An antibody approaching this Cupin type-2 domain-containing protein, from the Bacteroidota/Chlorobiota group, faces a mixed chemical problem. The site is rich in carboxylates, which need polar partners when water is displaced, yet these lie among aliphatic and aromatic side chains that favor nonpolar company.

Target sequence: MIVNNIFENLSDLDLSDEYIEKIFEGENVYVERIVSKAHCTKPGEWLKQELNEWVIVLSGRAVLSFEGEPDVKLKSGDYIFIPAHKLHRVKETSSEPNCVWLTFFFK

Starting antibody Fv: VH: QVQLVQSGGEVKKPGASVKVSCKASGYTFTDFSISWVRQAPGQGLEWMGWINPNNGYTNYEQKFQGRVTMTTDTSTGTAYMELRSLTSDDTAVYYCARDLYDEKNKAYSYFLAVWGQGTTVTVSS VL: DIQLTQSPDSLAVSLGERATINCKSSQSLQRMSAGKAYLAWYQQKPGQPPKLLIYWASSRESGVPDRFSGSGSGTDFTLTISSLQAEDVAVYYCQQGLDLYYTFGGGTKVDIK

Structure prediction before any mutation:
């Protein structure tokens, strides 16, 4: 059995763009480690995806926006379910510390 | 040198099955998923599915569910794709492909960087 | 499934001129934040397997000439060949890796005018 740690080598990452790593491929699911350093969705752009998303902030902070709803602030340990096809955007991510996400994308 | 070497071409009758092999070398076989992609004569690329050799999980495109089986033999570093109940519509070149390792980010990704040479399967009566 | 529509189906471009190929997705190819899209471009010459050119919409694979560049975000993506060379005659495909099922665009054939 091989043990991995989601916080390993964070200081070695090239964060000029958001870091996205596929850490597991299962039947009908992807699991990703994502590291953001103040990265956010461009103003006026919205994300919409075919897969359901369950996401937790493991370190740092983030703010998510949903069309026609109040913003949602997430701190370390907070998680949220984003249904397939729901318009959302990442309004803000922290940089000190960087925002570390663990995400599950599934049907 | 990372390589994927596929088995030779095959001619099959309708209703038969075909099993194509893809021998990997030059990397740790269990570290990367293998996709299978086919291309009918004069047509575009069609992704069929992938297999993760580390855990044996597969993900098959809906069109092929129930007709395709992807397997691996980790002792030889070989991936296999079996397609059953063949019709003339299955005449195509079948490729195996390995995921990209993004060297800049030290991360595995969703893109197909290493391709086998292709295996032509012809289905005719 | 995420549909990818490429345009044009074919184009002819004079040597040294710019070639532009478009790929449109039925839905955004981005997840958590802006800036990275799950889109790749491949080149395929007759009798050969596809060759990865561009990944993450704009990152050039090792060994790919600087004349190849990718751009775009959300649902609209472009592959540009800034100065077409004879060896660039091929069919080009976009591919999305966002969904559980990967899909390819229908291809764009590039010829010399």
């Amino acid at each position: 059995m091989i043990v991995n740690n989601i916080f390993e080598n964070l200081s070695d990452l090239d964060l000029s763009d958001e870091y996205i790593e596929k850490i597991f491929e299962g039947e009908n699911v992807y699991v990703e480690r994502i590291v953001s350093k103040a990265h956010c969705t461009k103003p006026g752009e919205w994300l919409k995806q075919e897969l359901n998303e369950w996401v937790i902030v493991l370190s740092g902070r983030a703010v998510l926006s949903f069309e026609g709803e109040p913003d949602v602030k997430l701190k370390s340990g907070d998680y949220i379910f984003i249904p397939a096809h729901k318009l959302h955007r990442v309004k803000e991510t922290s940089s000190e510390p960087n925002c570390v996400w663990l995400t599950f994308f599934f049907k | 040198q990372v390589q994927l070497v596929q088995s030779g071409g095959e001619v099959k009758k309708p209703g038969a099955s075909v099993k194509v092999s893809c021998k990997a070398s030059g990397y740790t076989f269990t570290d990367f998923s293998i996709s299978w992609v086919r291309q009918a004569p004069g047509q575009g690329l069609e992704w069929m599915g992938w297999i993760n050799p580390n855990n044996g999980y597969t993900n098959y495109e809906q069109k092929f569910q129930g007709r395709v089986t992807m397997t691996t033999d980790t002792s030889t570093g070989t991936a296999y794709m079996e397609l059953r109940s063949l019709t003339s519509d299955d005449t195509a070149v079948y490729y195996c492909a390995r995921d990209l390792y993004d060297e800049k980010n030290k991360a595995y990704s969703y893109f197909l960087a290493v391709w086998g040479q292709g295996t032509t399967v012809t289905v005719s009566s | 499934d995420i549909q990818l529509t490429q345009s044009p189906d074919s184009l002819a471009v004079s040597l040294g001129e710019r070639a532009t190929i478009n790929c449109k997705s039925s839905q955004s190819l981005q997840r958590m934040s802006a800036g990275k899209a799950y889109l790749a471009w491949y080149q395929q010459k007759p009798g050969q397997p596809p060759k990865l050119l561009i990944y993450w919409a704009s990152s050039r694979e090792s060994g790919v000439p600087d004349r190849f560049s990718g751009s775009g975000s959300g649902t609209d993506f472009t592959l540009t060949i800034s100065s077409l060379q004879a060896e660039d005659v091929a069919v080009y495909y976009c591919q999305q890796g966002l969904d559980l099922y990967y899909t390819f665009g229908g291809g764009t054939k590039v010829d010399i005018k």

Binder residues are marked VH or VL and numbered sequentially along each chain, not by an antibody scheme; unmarked residues belong to the target. Every structure and binding effect described here is computed rather than measured. Each candidate is compared with the template, the best design so far.

## Candidate 1

VL p.Asp99Asn is predicted to be harmless, with no clear benefit. In CDR-L3, VL Asp99 makes a backbone hydrogen bond to Tyr30, whereas the neutral amide rests against Glu50 and Leu51. The exchange appears even, and the template stays.

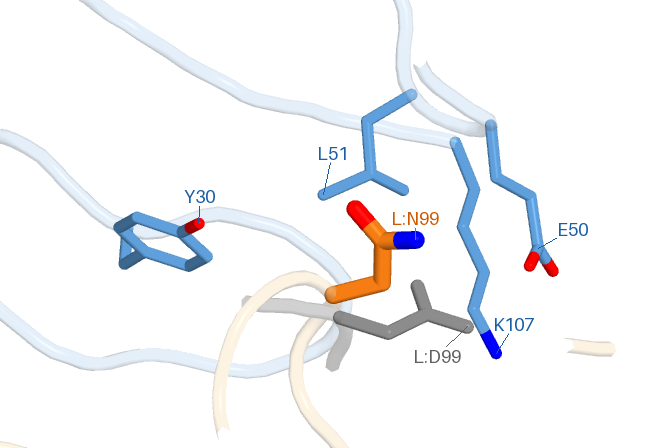
VL p.Asp99Asn near Tyr30, Glu50 and Leu51, with the old side chain gray, the new one orange and target residues blue. Dashes in these pictures mark polar contacts in a single prediction; the text follows the consensus of the predictions, so the two can differ.

## Candidate 2

With VH p.Tyr110Val + VL p.Tyr102Phe, the modelled interface deteriorates. VH Tyr110 of CDR-H3 lies against Lys22, Tyr30 and Glu32 and hydrogen-bonds to that glutamate; the shorter valine reaches only Lys22. VL Tyr102 had little contact to lose, making the VH mutation the likelier cause.

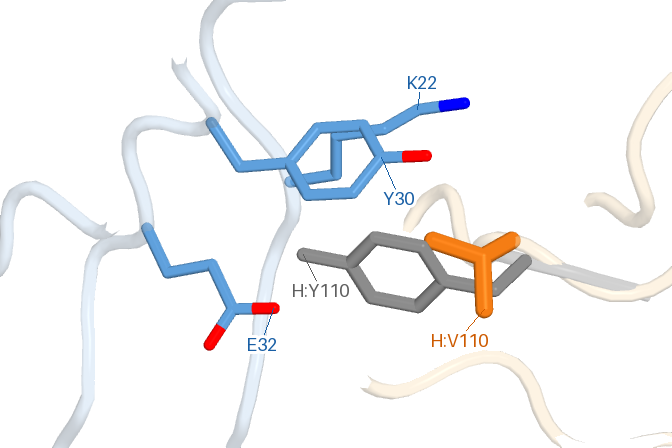
VH p.Tyr110Val with Lys22, Tyr30 and Glu32.

## Candidate 3

VL p.Met32Trp + p.Ser33Ala is predicted to boost binding. In CDR-L1, VL Met32 touches Ile34, Val90 and Trp101. The broader indole spans Ile20, Ile34, Trp101, Thr103 and Phe105 and hydrogen-bonds to Glu32. VL Ala33 replaces serine's bond to Glu18 with a backbone bond and nestles against His39, Cys40 and Val90. Better filling of a largely nonpolar surface plausibly explains the pair's gain, and both enter the template.

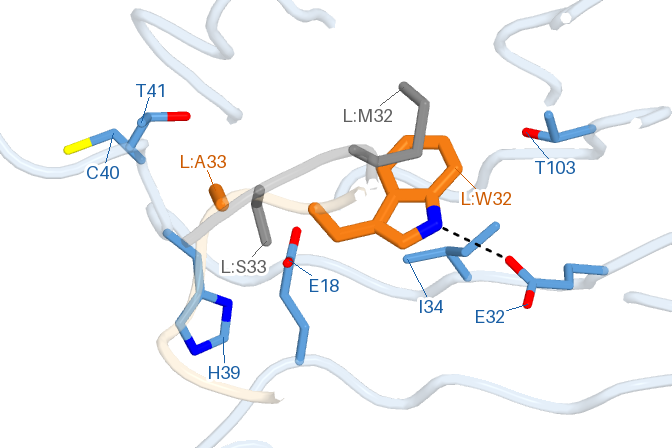
VL p.Met32Trp + p.Ser33Ala among Glu18, Glu32, Ile34, His39, Cys40 and Thr103.

## Candidate 4

VH p.Tyr57Arg is predicted to diminish binding. The CDR-H2 tyrosine covers Phe24, Gly26 and Glu27, while arginine only grazes the first two. Despite the acids nearby, a flat ring seems more useful here than a flexible cation.

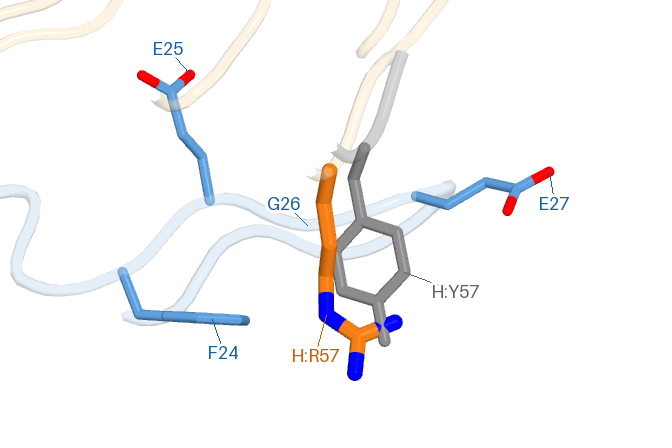
VH p.Tyr57Arg beside Phe24, Glu25, Gly26 and Glu27.

## Candidate 5

VH p.Ala107Leu + VL p.Leu100Ile is predicted to be very harmful. In the template, VH Ala107 sits against Tyr19 and Glu21, and VL Leu100 against Asn28, Val29, Tyr30, Leu51 and Lys107. The candidate cannot be placed reliably on the target, so its contacts are unknown. Added bulk or altered branching could be responsible.

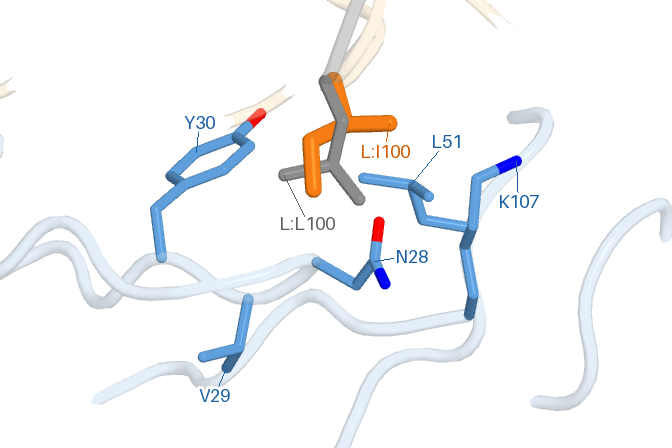
VL p.Leu100Ile with Asn28, Val29, Tyr30, Leu51 and Lys107.

## Candidate 6

The modelled interface deteriorates with VH p.Tyr108Thr + VL p.Ala34Lys + p.Tyr38His. VL Lys34 adds a salt bridge to Asp17, but VL His38 loses tyrosine's hydrogen bond to Glu32, and VH position 108 loses its backbone pairing with Lys22. The new ion pair apparently cannot cover these losses.

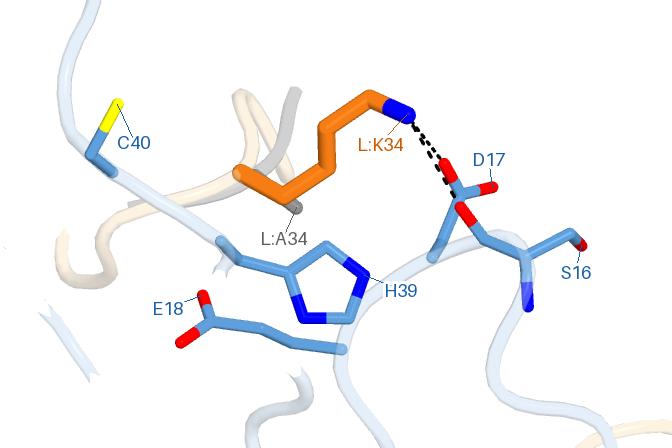
VL p.Ala34Lys near Asp17, Glu18, His39 and Cys40.

## Candidate 7

VL p.Ala33Phe is predicted to be harmful. Phenylalanine keeps the backbone bond to Glu18 but gives up Val90, while neighboring VL Trp32 loses Trp101 and VL Ala34 its own bond to Glu18. The ring probably displaces a loop that alanine lets sit close.

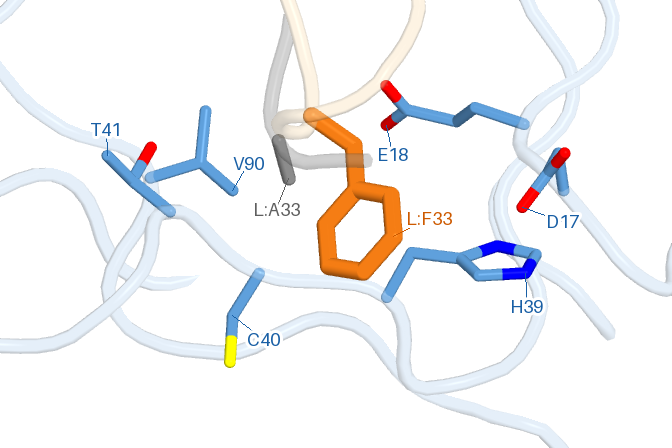
VL p.Ala33Phe with Glu18, His39, Cys40 and Val90.

## Candidate 8

VL p.Tyr38Glu is predicted to diminish binding sharply. The hydrogen bond to Glu32 disappears, the new glutamate finds no lasting partner, and VL Arg31 leaves Tyr30 and Gln49. Replacing a donor with a like charge near Glu32 is the likely problem.

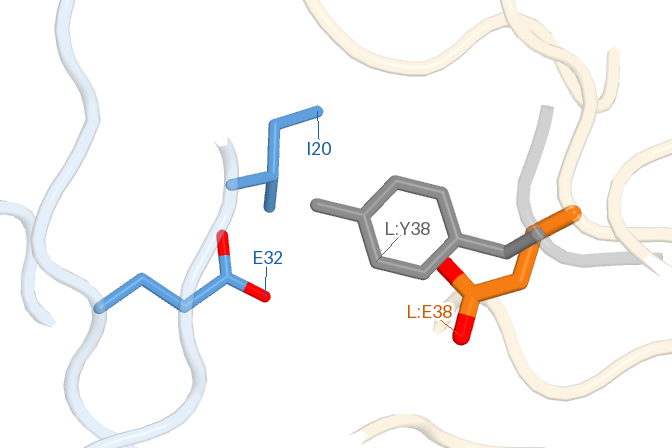
VL p.Tyr38Glu beside Ile20 and Glu32.

## Candidate 9

With VL p.Gly35Arg, the modelled interface improves. Glycine makes no persistent contact, but arginine bonds through its backbone to Asp17, hydrogen-bonds to the Cys40 backbone and lies along Lys42. VL Trp32 also gains Thr41, Glu53 and Val55. Firmer anchoring of CDR-L1 seems to outweigh the loss of CDR-H3 backbone bonds to Lys22, and the mutation joins the template.

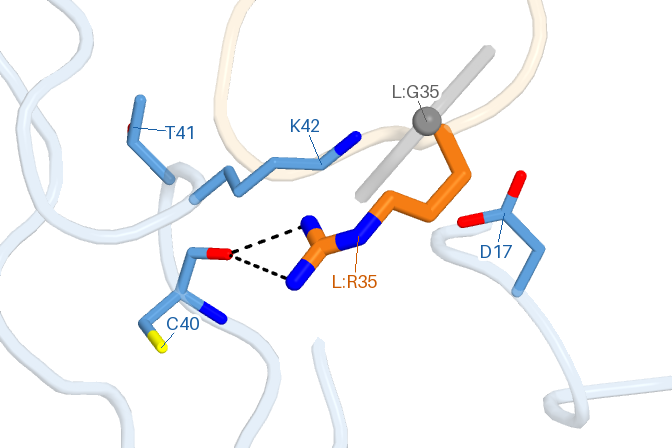
VL p.Gly35Arg with Asp17, Cys40, Thr41 and Lys42.

## Candidate 10

VH p.Tyr108Trp + p.Tyr110Ile + VL p.Tyr102Pro is predicted to be severely harmful. VH Ile110 cannot keep tyrosine's hydrogen bond to Glu32, and VL Pro102 forfeits the one that VL Tyr102 now makes to Lys22. VH Trp108 finds no stable contact. The missing hydroxyls may matter, although proline could also distort CDR-L3.

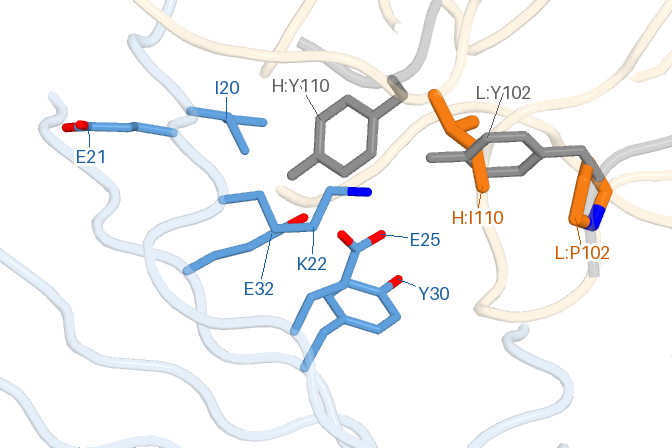
VH p.Tyr110Ile + VL p.Tyr102Pro around Lys22, Glu25, Tyr30 and Glu32.

## Candidate 11

VH p.Tyr110Phe + VL p.Leu100Val is predicted to diminish binding. VH Phe110 touches Ile20, Lys22, Tyr30 and Glu32 but has no hydroxyl to offer the carboxylate. The shorter VL Val100 loses leucine's reach to Val29 and Leu51. Either loss could account for the decline.

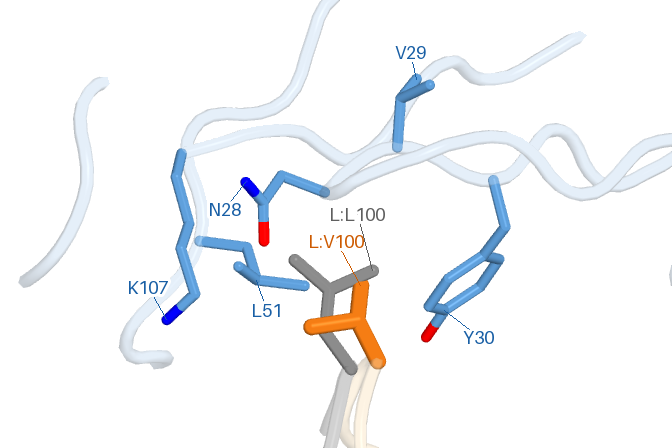
VL p.Leu100Val with Asn28, Val29, Tyr30, Leu51 and Lys107.

## Candidate 12

For VL p.Trp56Tyr + p.Leu98Arg + p.Tyr101Phe, the modelled interface deteriorates. VL Arg98 newly reaches Gln49 and the Lys48 backbone. However, the smaller ring at VL position 56 in CDR-L2 leaves Ile20, VL Phe101 drops the hydrogen bond to Lys107, and VL Tyr38 loses Ile20 and Glu32. Peripheral gains seem a poor trade for these contacts.

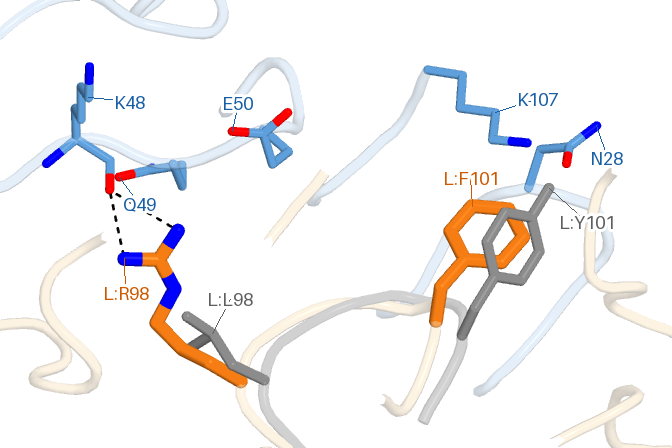
VL p.Leu98Arg + p.Tyr101Phe near Lys48, Gln49 and Lys107.

## Candidate 13

VL p.Trp32Met + p.Ala33Ser + p.Tyr101Phe is predicted to diminish binding greatly. Methionine retains Val55 and Trp101 but surrenders Ile34, Glu53, Thr103 and Phe105, and serine loses His39 and Cys40. VL Phe101 also parts from Lys107. The result agrees with candidate 3, though the third mutation may share the blame.

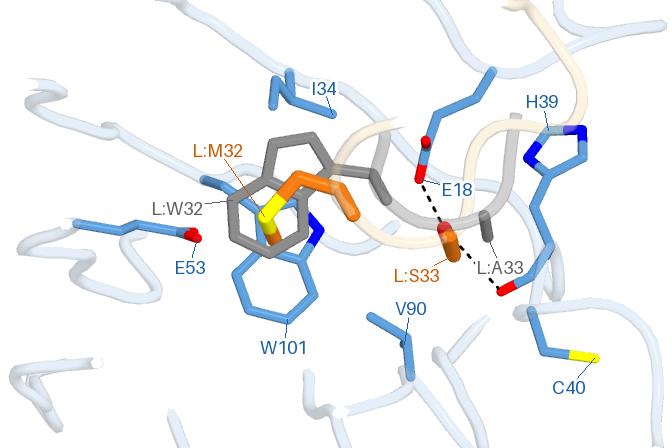
VL p.Trp32Met + p.Ala33Ser among Glu18, Ile34, His39, Cys40 and Trp101.

## Candidate 14

VH p.Tyr108Phe + VL p.Gly97His + p.Asp99Asn is predicted to be helpful. VL His97 hydrogen-bonds to Glu25, where glycine offered nothing, although VH bonds to that residue lapse. VL Asn99 bonds to Glu50, which aspartate only brushed, and VH residues 108 and 109 regain backbone bonds to Lys22. Neutral donors plausibly suit these acids, but VL p.Asp99Asn alone changed little earlier, and no mutation can take sole credit. All three enter the template.

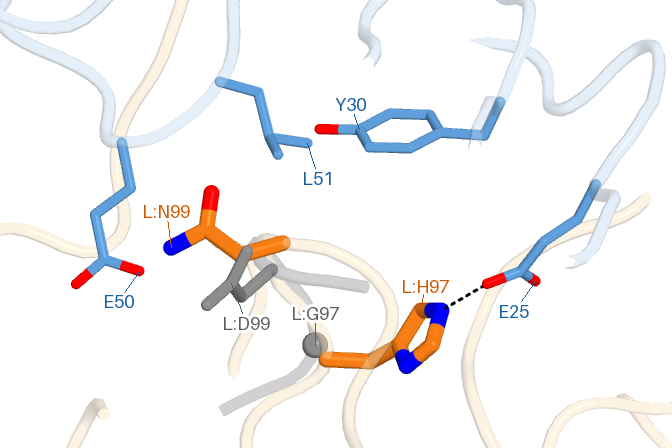
VL p.Gly97His + p.Asp99Asn with Glu25, Tyr30, Glu50 and Leu51.

## Candidate 15

With VH p.Asn54Tyr + VL p.Tyr38Phe + p.Leu98Tyr, the modelled interface deteriorates markedly. VL Phe38 keeps Ile20 but cannot hydrogen-bond to Glu32. VL Tyr98 gains Gln49 and a backbone bond to Tyr30, while VH position 54 remains unengaged. The lost hydroxyl is a plausible cause, consistent with the other replacements of VL Tyr38.

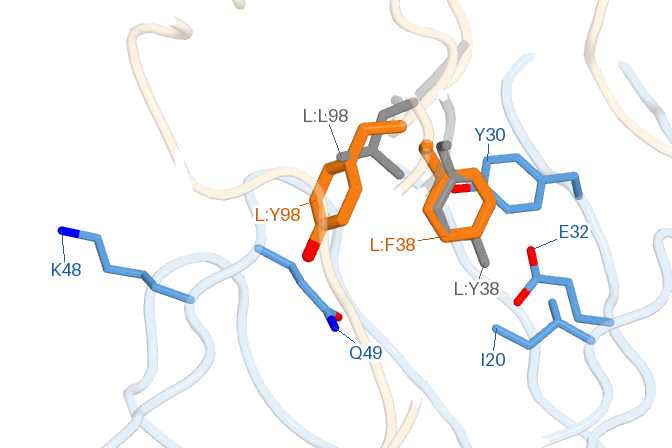
VL p.Tyr38Phe + p.Leu98Tyr near Ile20, Tyr30, Glu32 and Gln49.

## What the target wants

Candidate 14 is the best design overall, with a confidently modelled interface and much better predicted binding than the starting Fv. It carries VH p.Tyr108Phe and VL p.Met32Trp + p.Ser33Ala + p.Gly35Arg + p.Gly97His + p.Asp99Asn.

Final sequence: VH: QVQLVQSGGEVKKPGASVKVSCKASGYTFTDFSISWVRQAPGQGLEWMGWINPNNGYTNYEQKFQGRVTMTTDTSTGTAYMELRSLTSDDTAVYYCARDLYDEKNKAFSYFLAVWGQGTTVTVSS VL: DIQLTQSPDSLAVSLGERATINCKSSQSLQRWAARKAYLAWYQQKPGQPPKLLIYWASSRESGVPDRFSGSGSGTDFTLTISSLQAEDVAVYYCQQHLNLYYTFGGGTKVDIK

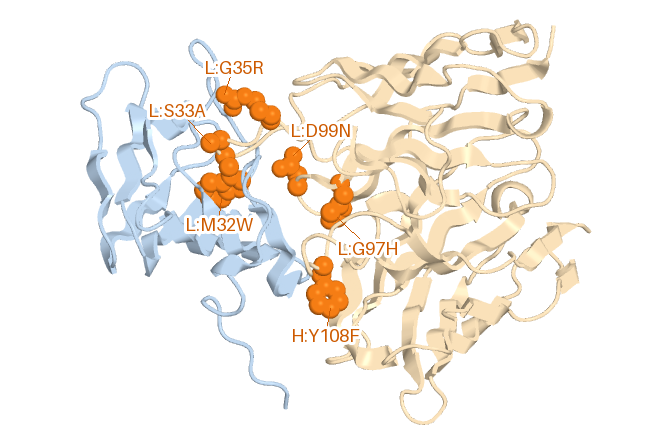
The final complex, with the target pale blue, the binder pale orange and side chains that differ from the start as orange spheres.

The predictions favor a closely seated CDR-L1: a broad indole at VL 32 over Ile34, Trp101 and Phe105, a small residue at VL 33, and arginine at VL 35 reaching the Cys40 backbone. Glu32 appears to want tyrosine hydroxyls from VL 38 and VH 110, and Phe24 a ring at VH 57. With evidence only from combined mutations, the models also favor leucine at VL 100, alanine at VH 107, and donors at VL 97 and 99 for Glu25 and Glu50.

They disfavor bulk at VL 33, an acid at VL 38, and removing the hydroxyls that serve Glu32. Although the site is acidic, added positive charge is no general remedy; it is predicted to help where it adds contacts without sacrificing a well-placed ring.